# Editing a helical minibinder against a GIY-YIG nuclease family protein

Target, a GIY-YIG nuclease family protein from Eubacteriales, possibly a single domain of it: MADKETKKQLISAYKERARTQAGGVYLIRNKENGRIFLDDAPDISAAENRFCFAQQTGSCVNIRLGKDWARYGGGAFEFEALETIDKNEDQTAAEFRDDLDVLKNMWLEKYDPAVLY

Starting binder, 73 residues: SREKRKAYYQRLFDFTAAKLEKRYGKALEEVERNAGKFSPEEVEELKREIMEHKEEQIEHIRRMIEKRLEEEQ

Co-folded model of the target and the binder:
């Protein structure tokens, strides 16, 4: 009982500190050719930070972009968050990943497969 | 088209639900493999909880998809 209440309090505090943290669907667009990489992330802010860091260091953010990243440079790409959702308190991480996958596939349907990385 | 989108979303739901059924089915099998470590009452309670979580998540996914279809009408 005490461990459960203590764990609940710690989780609640962490959740408040990360309440601006949301998962969602984003894309990375190559401005040179209009191609896009569309994916989900459990933490959209972290995904954007990884993208920005990759641009600054010259490392490719994702292996699927590797050829065009090398060819056009990281500066040719841009990040866009398409939609965000918050994890429900009672959801497991796996259940939240299910939500994200469904959201991603609903967004994927809107795009011509020919432009997808 | 609207009919193609509705058909796509139905297939997306069916695929997702099948994935969930498989994942929770494996969880139920794990409970059975460990049943000797628990009382019969504990085993039944674990199974019930797993099935409830499954049904809740499937219904949640259904509502997500239905809401999107309504918004796009």
């Amino acid at each position: 009982m005490a461990d459960k209440e203590t764990k609940k309090q710690l989780i609640s505090a962490y959740k408040e500190r990360a309440r601006t943290q949301a998962g969602g669907v984003y894309l990375i667009r190559n401005k040179e050719n209009g191609r896009i990489f569309l994916d989900d992330a459990p933490d959209i802010s972290a995904a954007e930070n990884r993208f920005c860091f990759a641009q600054q260091t010259g490392s490719c953010v994702n292996i699927r972009l590797g050829k065009d990243w090398a060819r056009y440079g990281g500066g040719a790409f841009e990040f866009e968050a398409l939609e965000t959702i918050d994890k429900n308190e009672d959801q497991t991480a796996a259940e939240f990943r299910d939500d994200l996958d469904v959201l991603k596939n609903m967004w994927l349907e809107k795009y011509d497969p020919a432009v997808l990385y | 088209s609207r009919e193609k989108r509705k058909a796509y979303y139905q297939r997306l739901f069916d695929f997702t639900a099948a994935k969930l059924e498989k994942r929770y089915g494996k969880a139920l099998e794990e409970v059975e493999r460990n049943a000797g470590k628990f009382s019969p009452e504990e085993v039944e309670e674990l199974k019930r909880e797993i099935m409830e979580h499954k049904e809740e998540q499937i219904e949640h996914i259904r509502r997500m998809i239905e809401k999107r279809l309504e918004e796009e009408q």

The site is a mostly helical stretch of the target from E95 to K110, with strand residue E83 and loop residue Q91 nearby. Acidic E95, D98, D99 and D101 cluster at one end, V102, L103 and M106 form a hydrophobic middle, and E109 and K110 lie at the other end. The binder meets this surface with helices 1 and 2.

All structures and outcomes here are computed, and none is measured. Each trial edits the current lead, initially the starting binder, and is compared with it.

## Trial 1: L12Y, T16I

If the binder takes on L12Y and T16I, its engagement with the target is predicted to be impaired. In helix 1 of the lead, L12 rests against the target's V102 and N105, and T16 also meets V102. The variant has no reliable placement on the target. Both replacements are larger and may crowd the surface around V102.

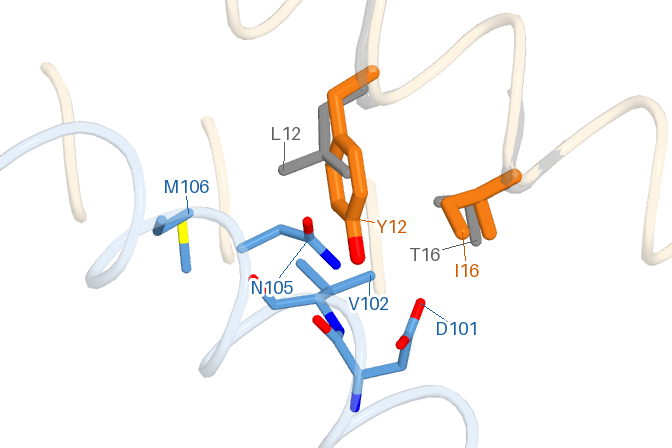
L12Y and T16I overlaid on the lead's pose near V102 and N105, with old side chains gray, new ones orange and target residues blue. The close-ups each come from a single predicted structure, whose polar contacts are dashed; the description keeps to bonds found in a majority of the models.

## Trial 2: R5K, R23K, R68Y

The R5K, R23K, R68Y form is expected to grip the target less tightly. The binder's R5 lies against the target's E109, R23 touches A94 and forms a salt bridge with D98, and R68 bridges to E83 while leaning on M106. The variant's pose is uncertain. The lysines keep their charge, but tyrosine cannot form the E83 salt bridge, which is one possible cause.

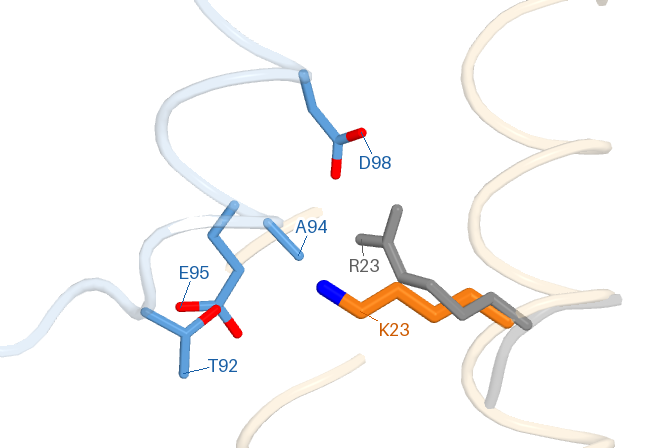
R23K overlaid on the lead's pose beside the target's A94, E95 and D98.

## Trial 3: Y24R, I65P

With the current lead as the baseline, Y24R and I65P sharply lower predicted affinity. The binder's Y24 hydrogen-bonds to the target's E95, and I65 covers V102. No dependable complex emerges after the edits. Arginine could suit E95, so suspicion falls on proline, which lacks the backbone NH needed within a helix and may distort helix 2.

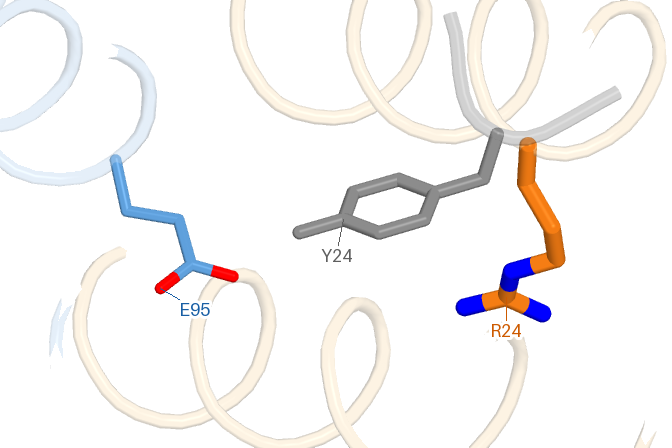
Y24R overlaid on the lead's pose next to the target's E95.

## Trial 4: T16L, R23Q, R68L

Logged T16L, R23Q and R68L. Predicted affinity for the target: worsened. The variant finds no settled position. Leucine is chemically reasonable where T16 meets the target's V102, but the neutral residues at 23 and 68 cannot replace the salt bridges to D98 and E83. Those losses may outweigh any added hydrophobic contact.

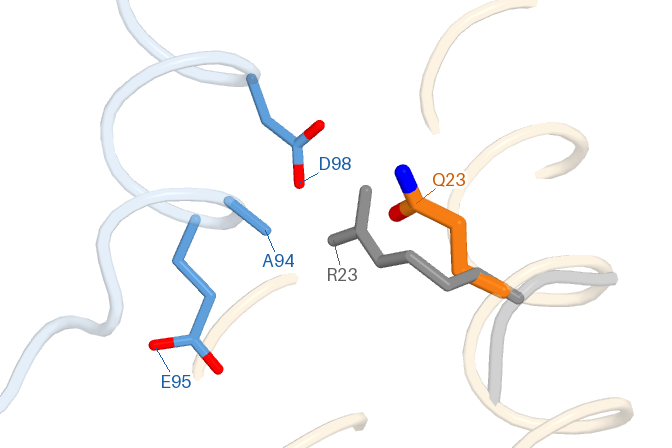
R23Q overlaid on the lead's pose near the target's A94, E95 and D98.

## Trial 5: R23A, H53N, M64Q

With R23A, H53N and M64Q, the binder's engagement will likely be impaired. All three positions face the target's acidic cluster: R23 pairs with D98, H53 hydrogen-bonds to E95, and M64 lies against D99. The variant cannot be placed with confidence. Alanine removes both charge and reach, and the shorter asparagine may fall short of E95.

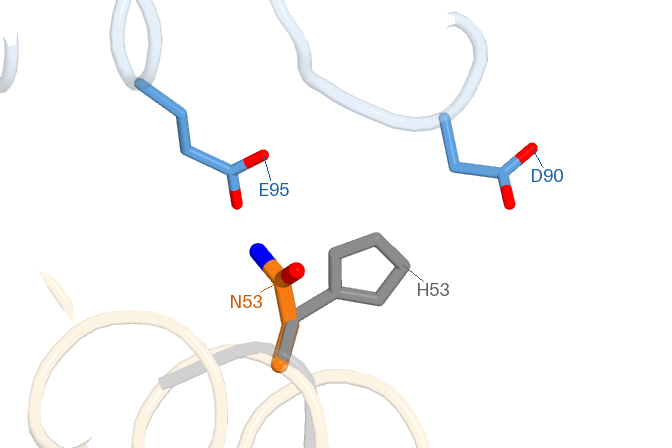
H53N overlaid on the lead's pose with the target's D90 and E95.

## Trial 6: L12M, R68E

The L12M, R68E form is predicted to hold the target less tightly, and its docking is unresolved. Methionine preserves the hydrophobic character of L12, which meets the target's V102 and N105. R68E is the more drastic edit, putting a negative charge where arginine pairs with the target's E83. Repulsion is a plausible explanation, though untested on its own.

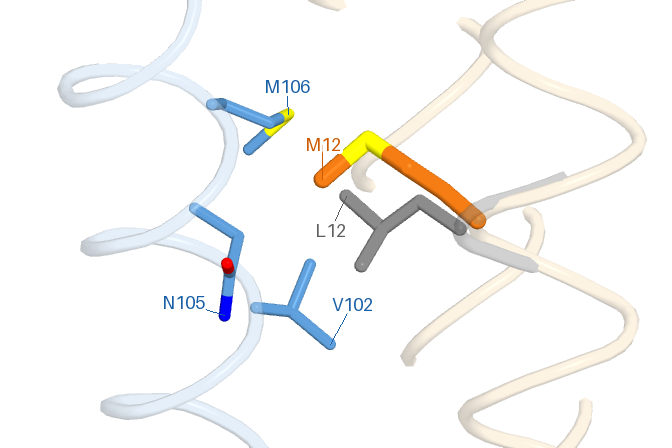
L12M overlaid on the lead's pose beside the target's V102, N105 and M106.

## Trial 7: L20D, R23W, E72V

Against the current lead, L20D, R23W and E72V lower computed affinity. The binder's L20 only grazes the target's D98, R23 pairs with that residue, and E72 forms a salt bridge with K110. No clear binding mode remains. The edits put an acid beside D98 and remove charge pairs at both ends of the site, any of which could hurt.

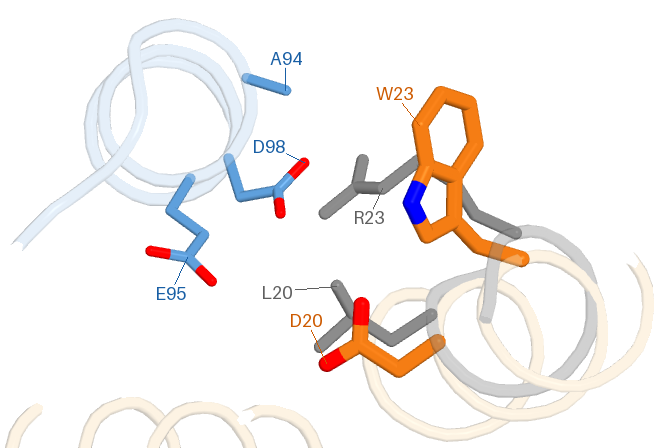
R23W and L20D overlaid on the lead's pose around the target's A94, E95 and D98.

## Trial 8: R5D, R68S, E72V

Logged R5D, R68S and E72V. Modelled affinity: worsened. The variant's position on the target is uncertain. Aspartate brings a like charge toward the target's E109, where R5 sits in the lead. In helix 2, serine and valine cannot supply the salt bridges to E83 and K110, so this end of the interface probably loses much of its charge matching.

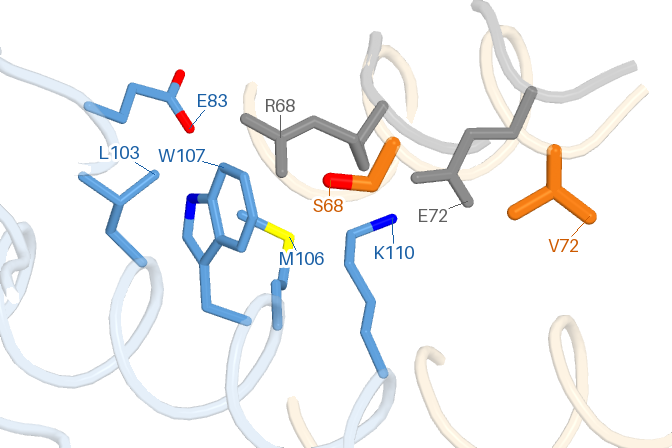
R68S and E72V overlaid on the lead's pose near the target's E83, M106 and K110.

## Trial 9: L20F, Q57R

If the binder takes on L20F and Q57R, its engagement with the target will likely be enhanced. In helix 1, F20 lies against the target's D98, which leucine only brushes. In helix 2, R57 keeps glutamine's contact with E95 and its hydrogen bond to that residue's backbone, while the hydrogen bond to D99 becomes a salt bridge.

Fuller packing and a positive charge both appear to suit the acidic cluster, though their contributions cannot be separated. Both edits carry forward into the current lead.

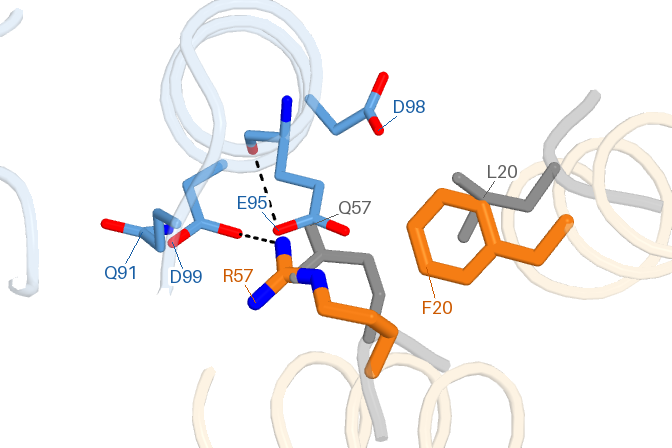
Q57R and L20F with the target's Q91, E95, D98 and D99.

## Trial 10: F20V, H60F, R68W

The F20V, H60F, R68W form is expected to grip the target far less tightly, and it has no trustworthy pose. Valine is probably too short to reproduce F20's contact with the target's D98. Phenylalanine cannot make H60's hydrogen bond to D99, and tryptophan lacks the charge that R68 offers E83. Aromatic bulk seems a poor trade for these polar interactions.

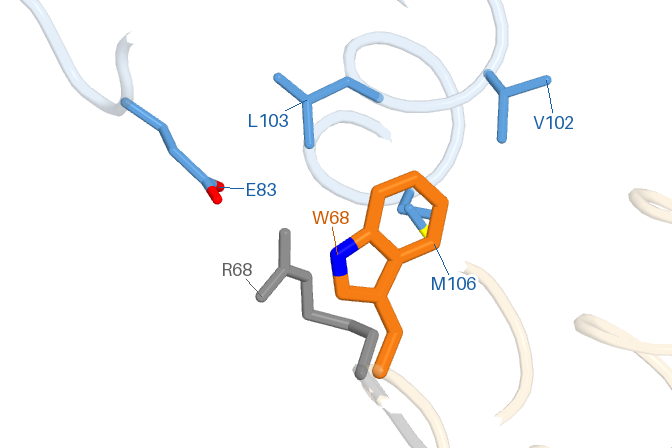
R68W overlaid on the lead's pose near the target's E83, L103 and M106.

## Trial 11: M64L, R68K, E72R

Relative to the current lead, M64L, R68K and E72R greatly lower predicted affinity. The binder's M64 lies across the target's D99 and V102, while R68 and E72 pair with E83 and K110. The variant's placement is unreliable. E72R turns attraction to K110 into likely repulsion, and the two conservative edits may also matter, since leucine is branched and lysine is shorter than arginine.

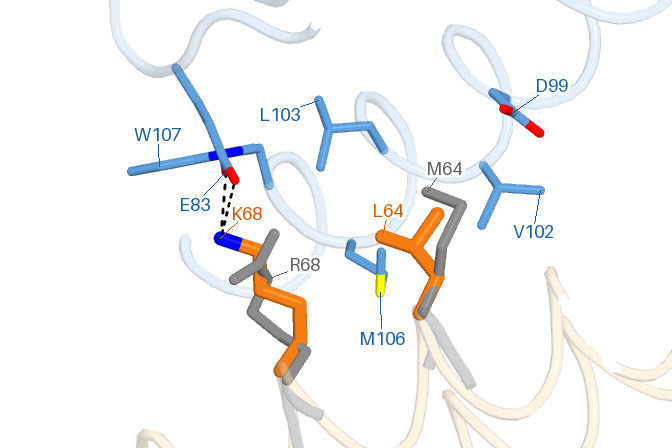
R68K and M64L with the target's E83, D99, V102 and M106.

## Trial 12: Y9F, F20Y, R57Q

Logged Y9F, F20Y and R57Q. Predicted affinity: worsened. The binder shifts on the target. F9 keeps tyrosine's contact with the target's M106 and adds E109, and Y20 reaches E95 as well as D98. The binder's L12 and I61 also pick up V102 and D99, respectively.

Q57 still touches E95, but arginine's backbone hydrogen bond and D99 salt bridge are gone. The added packing apparently fails to make up for them, which supports a role for R57 without isolating it.

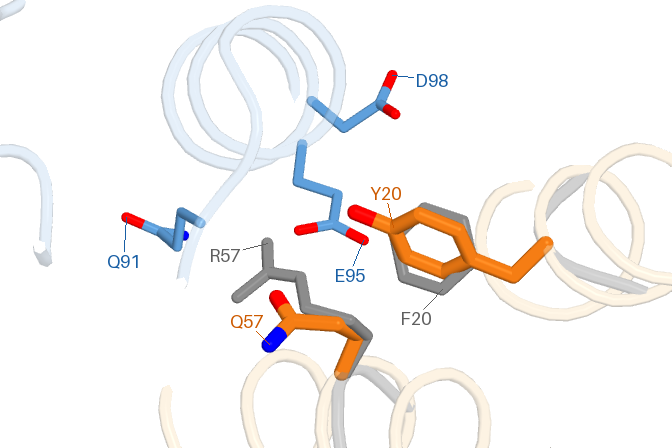
R57Q and F20Y near the target's Q91, E95 and D98, with the old binder overlaid on the new pose.

## Trial 13: R5Y, R68E

With R5Y and R68E, engagement is expected to be severely impaired. In the current lead, R5 both touches the target's E109 and forms a salt bridge with it, and R68 pairs with E83. The variant has no well-defined pose. Tyrosine removes one positive charge and glutamate reverses the other, probably leaving both target acids poorly matched.

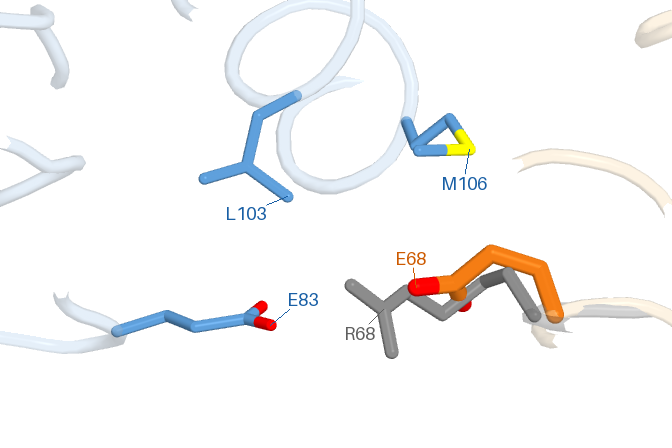
R68E overlaid on the lead's pose beside the target's E83, L103 and M106.

## Trial 14: R57Y, I61R

The R57Y, I61R form is predicted to grip the target much less tightly, with no convincing complex. Tyrosine gives up R57's salt bridge to the target's D99. Arginine arrives one helical turn away, where I61 covers hydrophobic V102. A positive charge that suits the acidic cluster may be costly to bury against this valine.

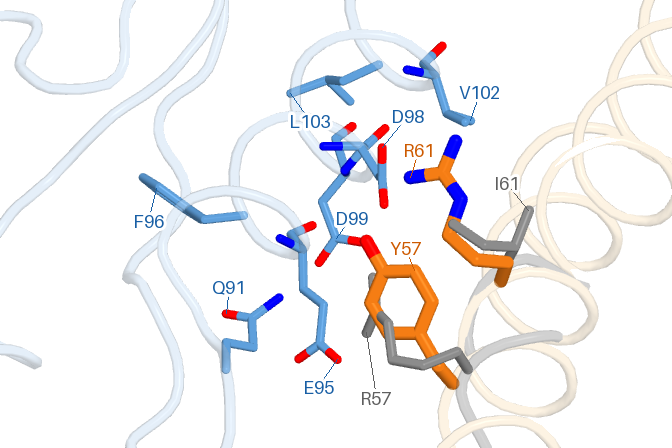
R57Y and I61R overlaid on the lead's pose around the target's E95, D99 and V102.

## Trial 15: Y8V, R23Y, I65V

With the current lead as the baseline, Y8V, R23Y and I65V steeply lower modelled affinity. The binder's Y8 hydrogen-bonds to the backbone of the target's N105 and lies along N105 and E109. R23 pairs with D98, and I65 spans V102 and M106. The variant cannot be reliably positioned. The valines likely leave gaps, while the Y8 hydroxyl and R23 charge both disappear.

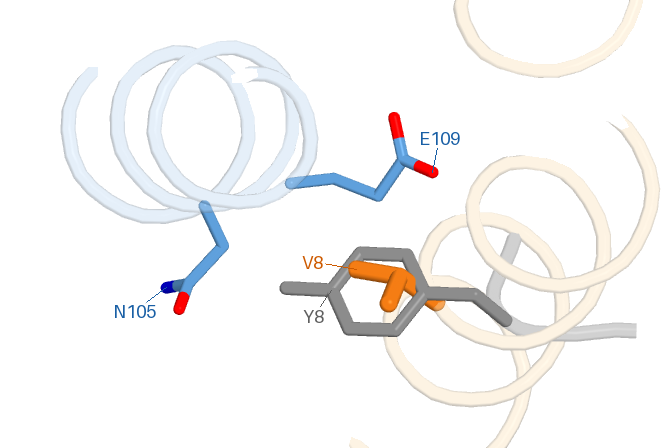
Y8V overlaid on the lead's pose beside the target's N105 and E109.

## Trial 16: R5K, F15D, V43A

Logged R5K, F15D and V43A. Predicted affinity: greatly improved. K5 stays against the target's E109 without arginine's salt bridge, and the binder's Y9 gains contact with E109. Position 15 in helix 1 and position 43 in helix 2 make no consistent target contact before or after.

These contacts do not explain so large a gain. An effect on the binder's own fold is possible, and R5K also appears in the weaker variant of trial 2, so no single edit can be credited. All three carry forward into the current lead.

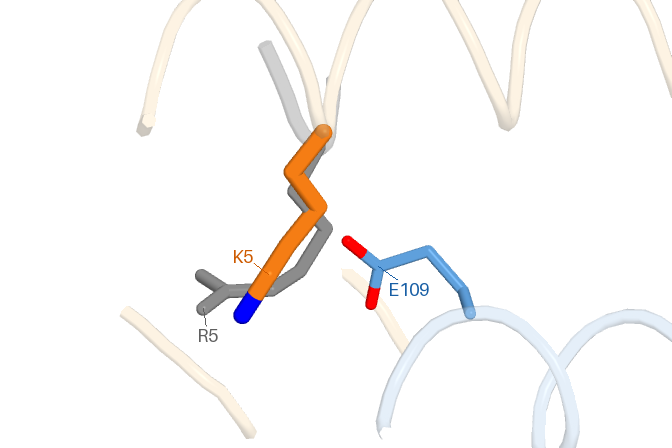
R5K next to the target's E109.

## Trial 17: K5L, H53T, E72M

If the binder takes on K5L, H53T and E72M, its engagement will likely be impaired. L5 still meets the target's E109, but the binder's Y9 no longer does. T53 loses histidine's hydrogen bond to E95, and M72 only skims K110, where glutamate forms a salt bridge. Removing E72's unfavorable proximity to E109 apparently does not offset these losses.

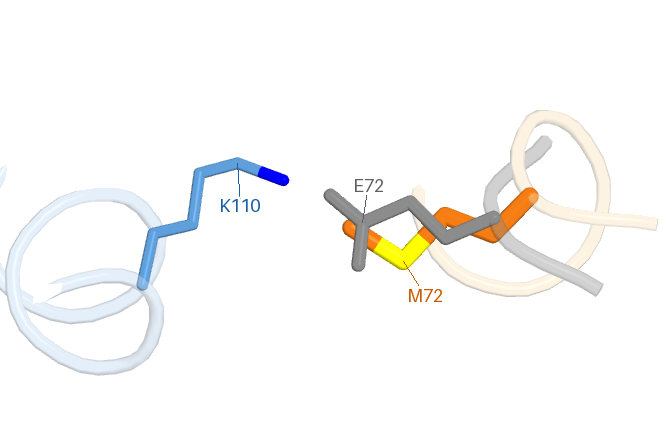
E72M next to the target's K110.

## Trial 18: Y8R, H53K, M64F

The Y8R, H53K, M64F form is expected to hold the target far less tightly. R8 keeps contact with the target's E109 but loses tyrosine's packing and backbone hydrogen bond at N105. K53 turns the hydrogen bond with E95 into a salt bridge, and F64 touches V102 and L103 where methionine touches D99 and V102.

The whole binder moves. Its K5 and Y9 leave E109, its K19 switches from D98 to D101, and its F38 meets the target's K7 and L10. The new contacts seem unable to compensate for dislodging helix 1.

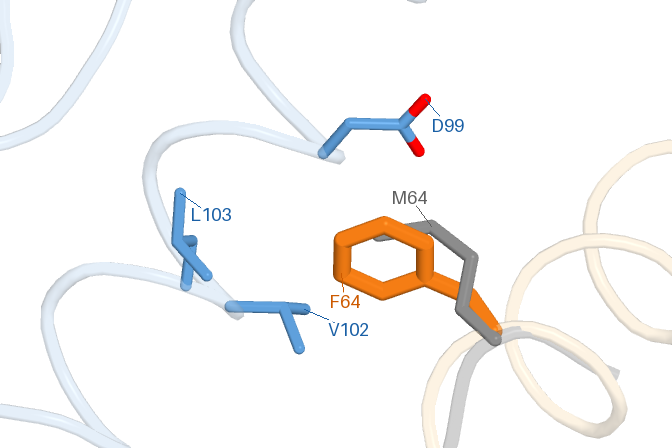
M64F near the target's D99, V102 and L103, with the old binder overlaid on the new pose.

## Trial 19: K5Y, F20V, R57E

Against the current lead, K5Y, F20V and R57E sharply lower computed affinity, and the pose becomes uncertain. Tyrosine removes the positive charge beside the target's E109, and valine shrinks the side chain that meets D98. Glutamate replaces R57, which engages E95 and D99, and probably repels both.

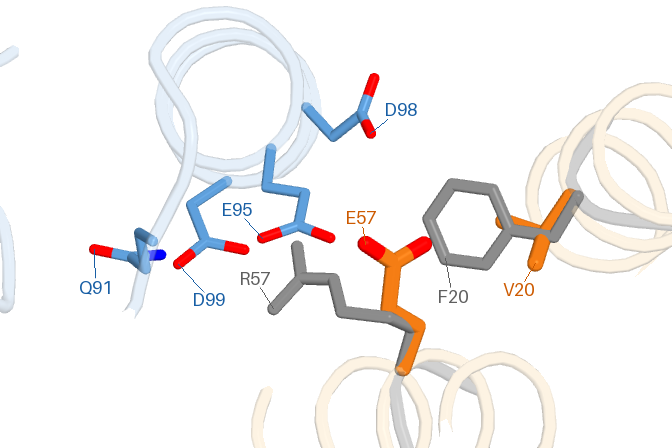
R57E and F20V overlaid on the lead's pose near the target's E95, D98 and D99.

## What the target wants from a binder

The best design comes from trial 16 and carries R5K, F15D, L20F, V43A and Q57R. Its interface is modelled with confidence, and its predicted binding is far better than the starting binder's.

Final binder: SREKKKAYYQRLFDDTAAKFEKRYGKALEEVERNAGKFSPEEAEELKREIMEHKEERIEHIRRMIEKRLEEEQ

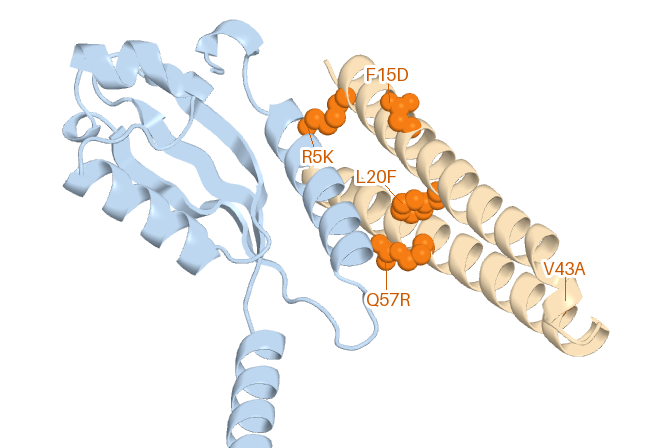
The final complex, with the target pale blue, the binder pale orange and side chains that differ from the start shown as orange spheres.

Because every trial combines edits, preferences at single positions are inferences. At the target's acidic cluster, the predictions favor positive charges and hydrogen-bond donors: the binder's R57 against E95 and D99, K19 and R23 against D98, H53 at E95 and H60 at D99. F20 adds a broad surface against D98.

Over the target's V102 and M106, they favor the flexible or branched hydrophobic side chains of the binder's I61, M64 and I65. Along helix 1, L12 meets N105, Y8 supplies a ring and a hydroxyl for the N105 backbone, Y9 spans M106 and E109, and K5 rests on E109. Helix 2 ends with complementary charges, R68 for E83 and E72 for K110. Every variant that replaces R23 or R68 fares worse, even with lysine. D15 and A43 belong to the best design, but their role is unexplained.

The predictions disfavor acids facing the target's acids, a positive charge facing K110, a buried charge on V102, proline within helix 2, and small replacements for Y8 or F20. Extra contacts do not appear to help when they come with a shifted pose and the loss of existing hydrogen bonds and salt bridges.